Designing a minibinder against a four-helix bundle protein from Ignavibacteria

The binder covers a mostly helical face of its target, a four-helix bundle protein from Ignavibacteria. Lysines and an arginine lie along one helix, acidic residues sit toward the end of another, and aromatic and aliphatic side chains lie between them. Structures and outcomes here are all computed, so each change in binding is a prediction rather than a measurement.

Target sequence: MRIESFSDIDSWKEARVFIKEIYKLTSHGKIEKDFGFKDQLQRVAVSIMSNIAEGFDSGSKKSFISFLNYAYRSATEVQSLLFIALDIDYISNEQFNTLTEKTNKIKNLIGGFIQYLKKSEYKPKN

Starting binder, 63 residues: QSGLTASQQFKVNLAKIRAQLQKDLSKSKSDKDFDKAQDKWVENQKEAVKKKKEGEAAEAAAQ

The binder's first helix rests Leu14 and Leu25 on this face. Its second sets Trp41 and Val42 against target Phe6, while Asp31, Asp35 and Asp39 pair with target Lys24, Lys20 and Arg16, respectively. Residues belong to the binder unless marked as the target's. Each mutant is made from, and compared with, the best design so far, called the incumbent.

Changing aspartate 35 to glutamine, in the second helix, is expected to reduce affinity greatly. Asp35 forms a salt bridge with target Lys20, whereas neutral Gln35 only brushes target Arg16. An amide seems a poor substitute for a negative charge here, and the aspartate stays.

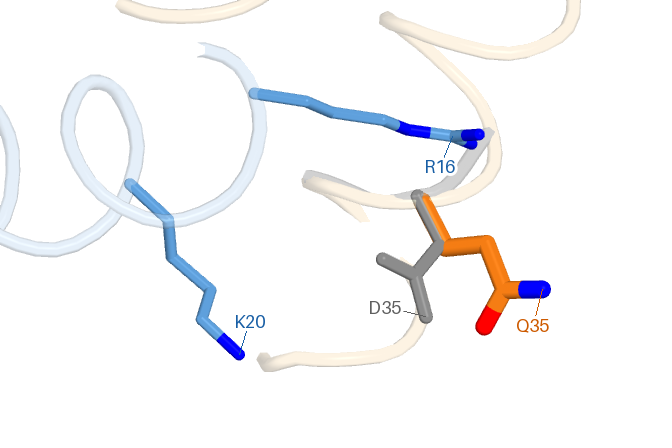
Aspartate 35 to glutamine, with the old side chain in gray, the new one in orange, and target Arg16 and Lys20 in blue. Dashes in these pictures mark polar contacts in a single prediction; the text counts only contacts that most of the models share.

With phenylalanine 34 to aspartate, predicted affinity falls steeply. The ring lies against target Lys20, Tyr23 and Lys24, and the mutant cannot be placed reliably. Lysines offer hydrocarbon stems as well as charged tips, and this position probably needs to cover those stems with something nonpolar. The incumbent stands.

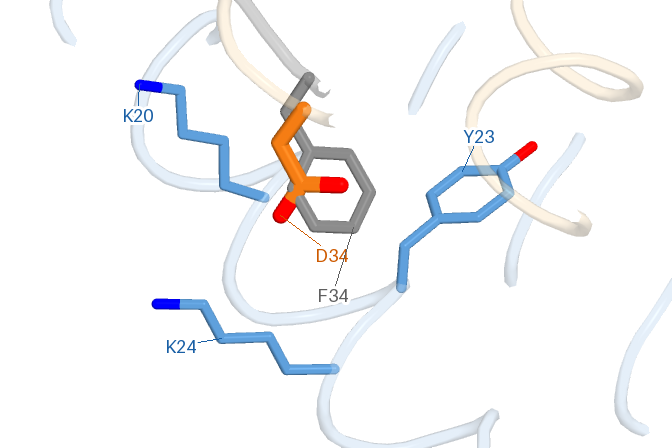
Phenylalanine 34 to aspartate, beside target Lys20, Tyr23 and Lys24.

A mutant combining arginine 18 to lysine, glutamine 22 to glutamate and phenylalanine 34 to isoleucine outperforms the incumbent in silico. In the first helix, Arg18 and Gln22 only graze the target, but Lys18 meets target Val46 and hydrogen-bonds to target Ser47, while Glu22 settles against target Arg43 and Val46. Ile34 gives up target Tyr23 yet still covers both lysines, and Lys52 gains a hydrogen bond to the backbone of target Asp57. No single mutation can take the credit, and all three pass into the new incumbent.

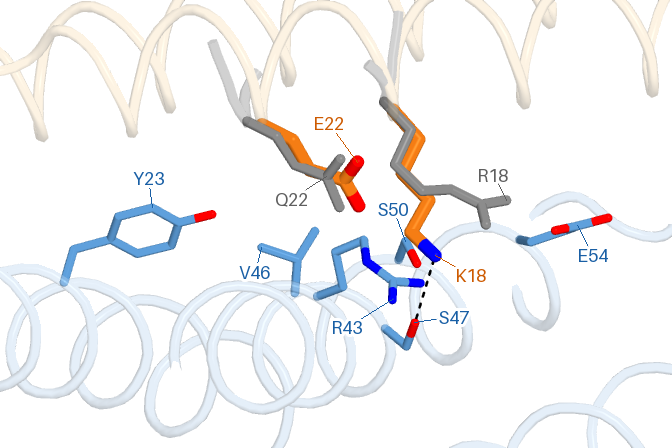
Arginine 18 to lysine and glutamine 22 to glutamate, with target Arg43, Val46, Ser47 and Ser50.

Predicted affinity drops sharply on changing lysine 18 to glutamate. Contact with target Val46 persists, but the hydrogen bond moves from target Ser47 to target Ser50. That exchange hardly explains so large a loss, and the reversed charge may be unwelcome near target Glu54. Lys18 is kept.

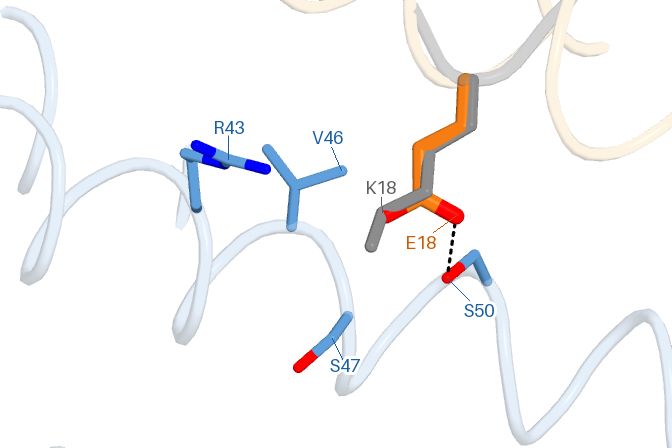
Lysine 18 to glutamate, near target Arg43, Val46, Ser47 and Ser50.

Together, aspartate 31 to alanine, glutamine 38 to threonine and lysine 46 to tyrosine underperform badly in silico. Ala31 loses the salt bridge to target Lys24. The shorter Thr38 still hydrogen-bonds to target Arg16, but no longer to its backbone, and Tyr46 loses the lysine's faint contact with target Ser5 and Phe6. The lost polar bonds are plausible causes, despite a new one from the Asp35 backbone to target Arg16. All three mutations are dropped.

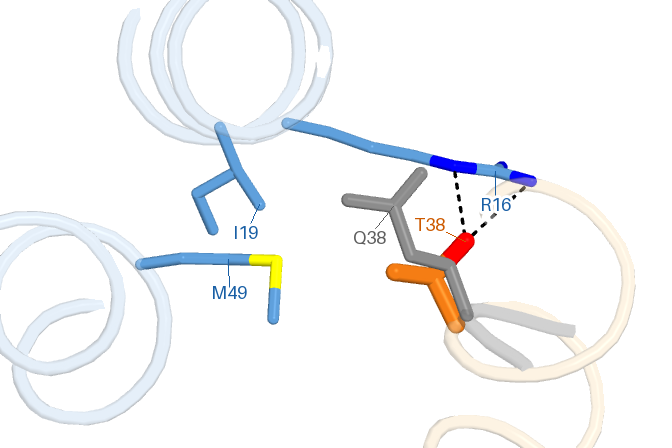
Glutamine 38 to threonine, with target Arg16, Ile19 and Met49.

Leucine 21 to methionine, in the first helix, is expected to reduce affinity. Leucine scarcely reaches target Val46 and Met49, while methionine rests against both, and Asp31 gains contact with target Lys20. These additions do not explain the loss, though ordering a flexible methionine may carry a cost. Leu21 remains.

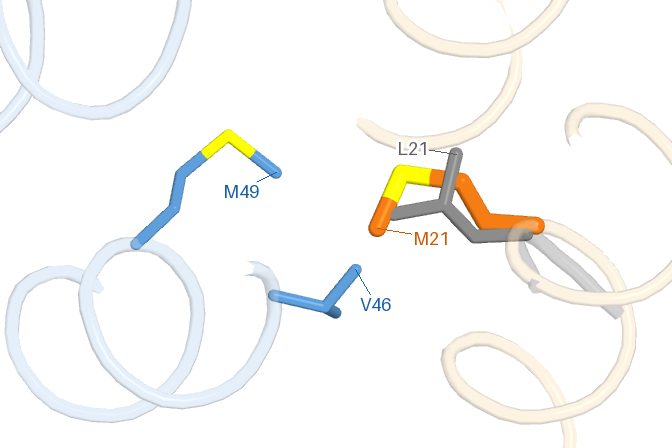
Leucine 21 to methionine, beside target Val46 and Met49.

Serine 26 to valine leaves predicted affinity essentially unchanged. Either side chain merely skims target Tyr23 and Gln42, suggesting a peripheral position. Lys18 gains packing against target Ser47 and Ser50, and Val49 against target Asn126, without evident benefit. The incumbent keeps its serine.

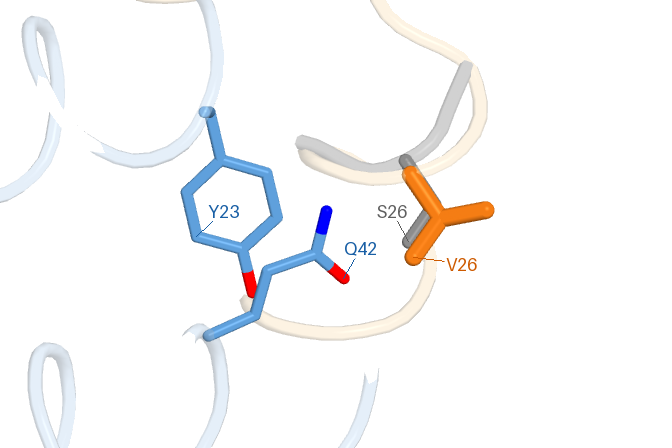
Serine 26 to valine, near target Tyr23 and Gln42.

Mutating leucine 25 to aspartate brings a large fall in predicted affinity. Leu25 leans from the first helix onto the ring of target Tyr23, and no dependable binding arrangement emerges for the mutant. Stripping water from a carboxylate at a nonpolar contact is probably too costly, and the leucine stays.

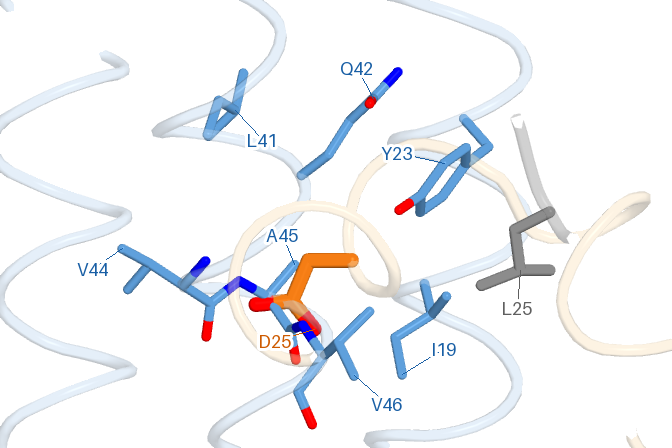
Leucine 25 to aspartate, overlaid on the incumbent's pose among target Ile19, Tyr23, Gln42 and Val46.

The combination of leucine 25 to alanine, aspartate 31 to leucine and glutamine 45 to glycine is expected to reduce affinity severely. It removes the side chains that cover target Tyr23, pair with target Lys24, and span target Phe6 and Asp57. Glycine may also loosen the second helix. The mutant's placement is uncertain, the causes cannot be separated, and the incumbent holds.

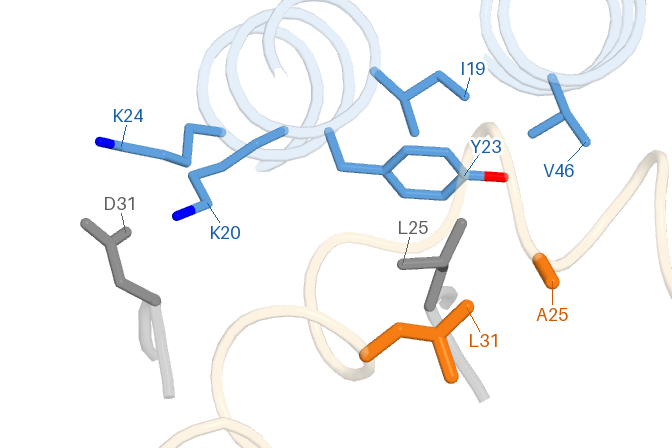
Aspartate 31 to leucine and leucine 25 to alanine, overlaid on the incumbent's pose near target Ile19, Lys20, Tyr23 and Lys24.

With serine 7 to lysine, predicted affinity rises. Neither residue, early in the first helix, makes lasting contact with the target, although the distant Val49 gains contact with target Asn126. The contacts offer no direct explanation, but lysine's greater preference for helices could help. Lys7 joins the incumbent.

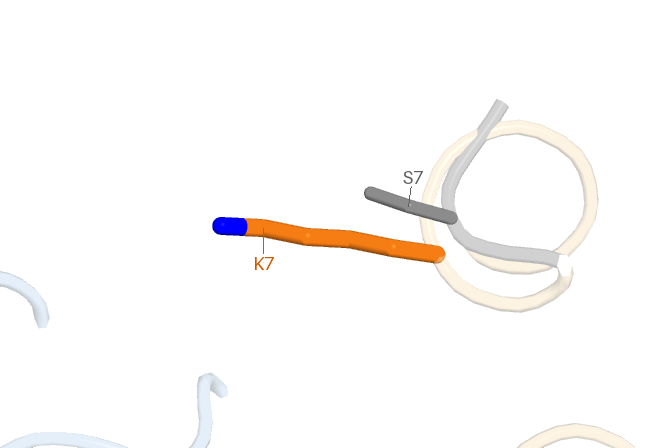
Serine 7 to lysine, with no target residue close enough to draw.

A mutant carrying phenylalanine 10 to tyrosine, aspartate 31 to proline and isoleucine 34 to valine underperforms by a wide margin in silico. Tyr10 keeps only a trace of the packing on target Asp57. Pro31 gives up target Lys20 and Lys24, salt bridge included, and the smaller Val34 reaches only the first of those lysines. Val49 also leaves target Asn126. The losses probably add up, and none of the mutations is kept.

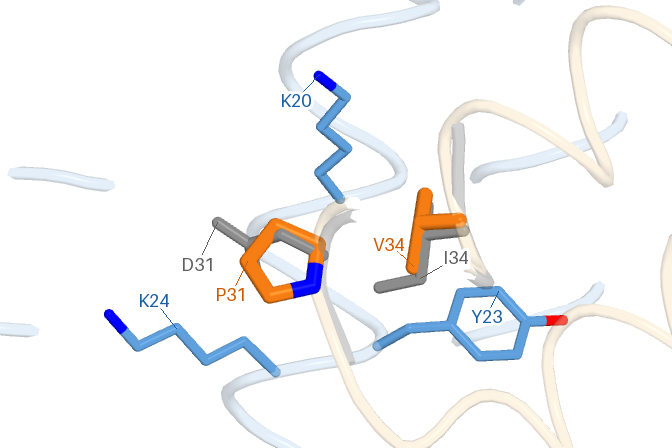
Isoleucine 34 to valine and aspartate 31 to proline, with target Lys20, Tyr23 and Lys24.

Glutamine 45 to alanine lowers predicted affinity. Alanine still touches target Phe6, now joined by Lys46, but cannot hydrogen-bond to target Asp57. A hydrogen bond from Gln38 to target Arg16 also disappears, as do the contacts of Val49 and Lys53 with target Asn126. A polar group at position 45 appears useful, and the incumbent is unchanged.

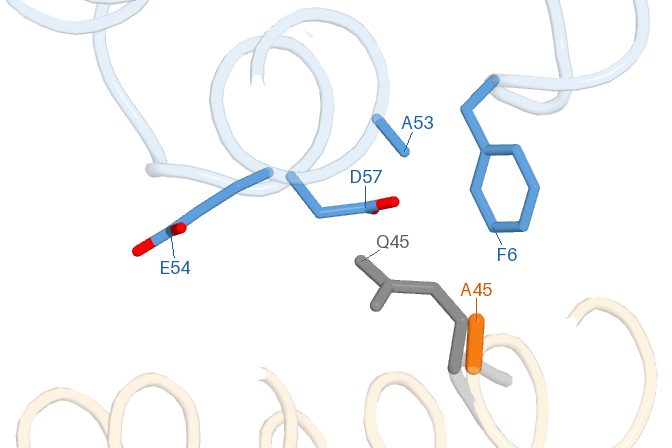
Glutamine 45 to alanine, with target Phe6, Ala53, Glu54 and Asp57.

Combining phenylalanine 10 to asparagine, aspartate 31 to glycine and aspartate 35 to tryptophan is expected to reduce affinity greatly. The original residues pack against target Asp57 and form salt bridges with target Lys24 and Lys20, while the mutant has no trustworthy modelled position. Removing Asp35 is costly on its own with glutamine, so it likely contributes here. The mutant is discarded.

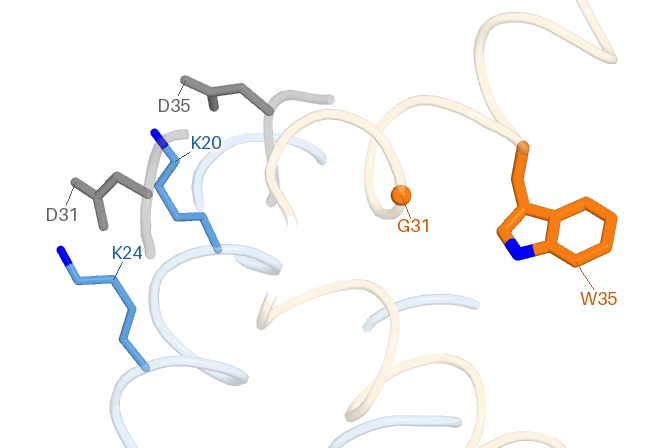
Aspartate 31 to glycine and aspartate 35 to tryptophan, overlaid on the incumbent's pose beside target Lys20 and Lys24.

For leucine 25 to glutamine, isoleucine 34 to tyrosine and valine 42 to alanine, predicted affinity falls far below the incumbent's. Polar groups enter the contacts with target Tyr23, Lys20 and Lys24, and the side chain against target Phe6 and Trp12 shrinks. Poorer hydrophobic packing is a reasonable inference, though the new contacts cannot be modelled with confidence. Nothing carries forward.

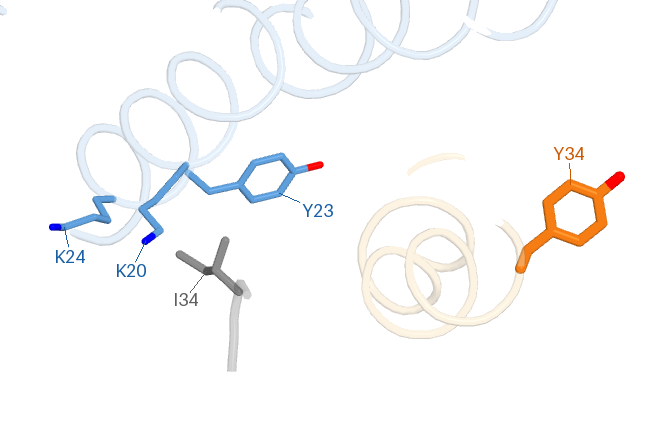
Isoleucine 34 to tyrosine, overlaid on the incumbent's pose beside target Lys20, Tyr23 and Lys24.

Aspartate 31 to glutamate, tryptophan 41 to phenylalanine and glutamine 45 to phenylalanine jointly underperform heavily in silico. Glu31 preserves the salt bridge to target Lys24. Trp41, however, spans target Phe6, Trp12, Met49, Ser50 and Ala53, of which Phe41 retains only the methionine and serine. Phe45 lies on target Phe6, Ala53 and Glu54 but cannot bond to target Asp57. Contacts with target Asn126 and a hydrogen bond to target Arg16 also go. The smaller ring at 41 is a likely contributor, though not tested alone, and the incumbent stays.

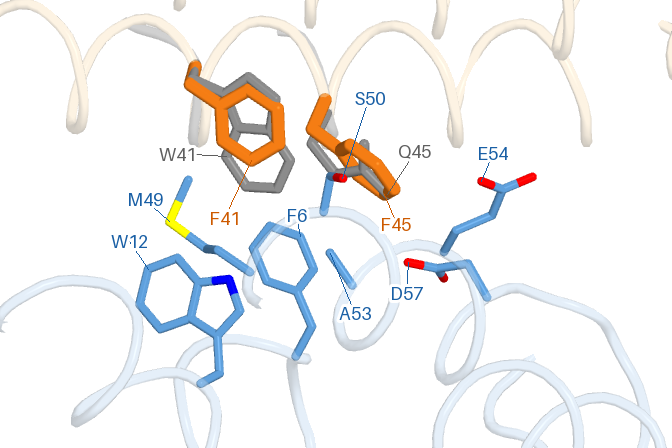
Tryptophan 41 and glutamine 45, each to phenylalanine, among target Phe6, Trp12, Met49, Ser50, Ala53 and Asp57.

When glutamate 22 to arginine accompanies glutamine 38 to histidine and glutamine 45 to asparagine, predicted affinity plunges. In the incumbent, Glu22 now forms a salt bridge with target Arg43, which arginine would probably repel. The other replacements may miss the glutamines' hydrogen bonds to target Arg16 and Asp57, but the mutant's orientation is too uncertain to tell. It is set aside.

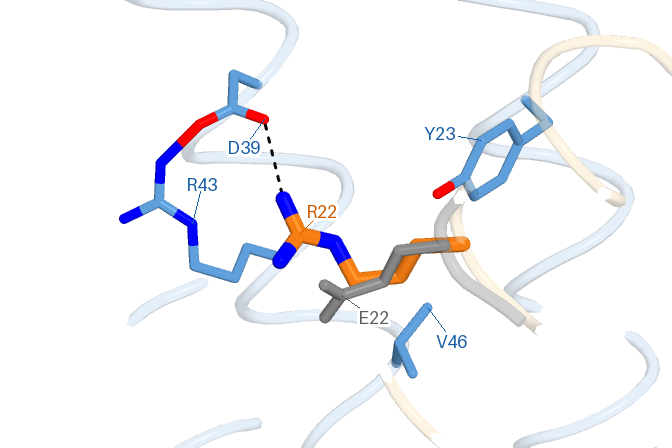
Glutamate 22 to arginine, near target Tyr23, Asp39, Arg43 and Val46.

Leucine 25 to isoleucine, serine 26 to tyrosine and glutamine 45 to lysine are together expected to reduce affinity. Ile25 trades target Tyr23 for target Ile19 and Gln42, while Ser28 takes up contact with that tyrosine. Tyr26 reaches target Lys38 and Asp39, and Lys45 bonds to target Asp57 and the backbone of target Ala53. Ile34, however, loses target Lys24. With so much gained, the contacts do not readily explain the decline. The incumbent is retained.

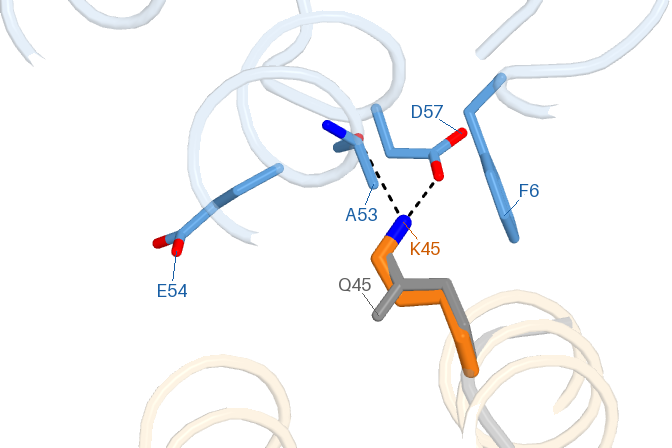
Glutamine 45 to lysine, with target Phe6, Ala53, Glu54 and Asp57.

Glutamine 45 to histidine outperforms the incumbent in silico. His45 keeps the contact with target Phe6 and the hydrogen bond to target Asp57, and adds packing against target Ala53. Lys46 also meets target Phe6, although Glu22 loses its salt bridge to target Arg43. Histidine probably suits this site because its ring offers both a flat surface and a hydrogen-bond donor. It is kept.

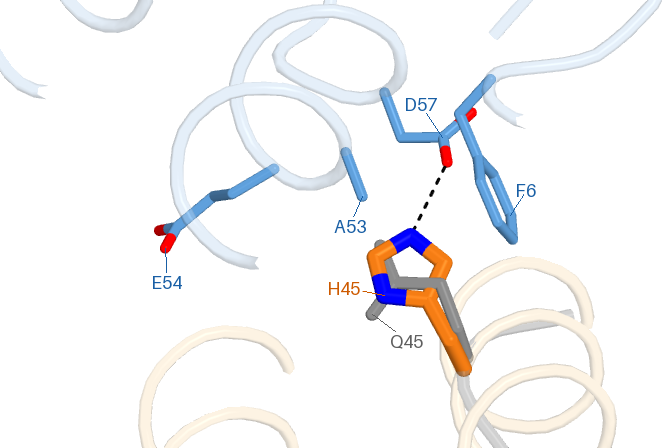
Glutamine 45 to histidine, with target Phe6, Ala53, Glu54 and Asp57.

This mutant is the best design overall. It differs from the start at Lys7, Lys18, Glu22, Ile34 and His45, its predicted affinity is far higher, and its interface is modelled with confidence.

Final binder: QSGLTAKQQFKVNLAKIKAQLEKDLSKSKSDKDIDKAQDKWVENHKEAVKKKKEGEAAEAAAQ

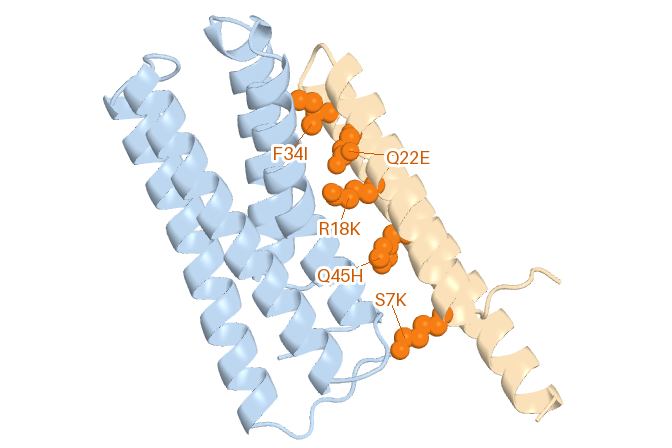
The final complex, with the target pale blue, the binder pale orange, and side chains that differ from the start as orange spheres.

The predictions favor a binder that covers the target's nonpolar surface. A broad aromatic at 41 and valine at 42 occupy the patch around target Phe6 and Trp12, although both are varied only in combinations. Leucine at 25 suits target Tyr23, and a hydrophobic residue such as isoleucine at 34 suits the stems of target Lys20 and Lys24.

Around that packing, they favor acids at 31 and 35 for those same lysines, and glutamine at 38 for target Arg16, which also pairs with the unmutated Asp39. Lysine at 18 and glutamate at 22 fit the stretch from target Arg43 to Ser47. Histidine at 45 combines packing with a hydrogen bond to target Asp57, and lysine at 7 is favored from outside the interface.

The changes to avoid, on these predictions, are acids at 18, 25 or 34, loss of the negative charge at 35 and probably 31, smaller side chains in the hydrophobic patch, and a residue at 45 that cannot hydrogen-bond. Added contacts alone, as with methionine at 21, are not enough to raise predicted affinity.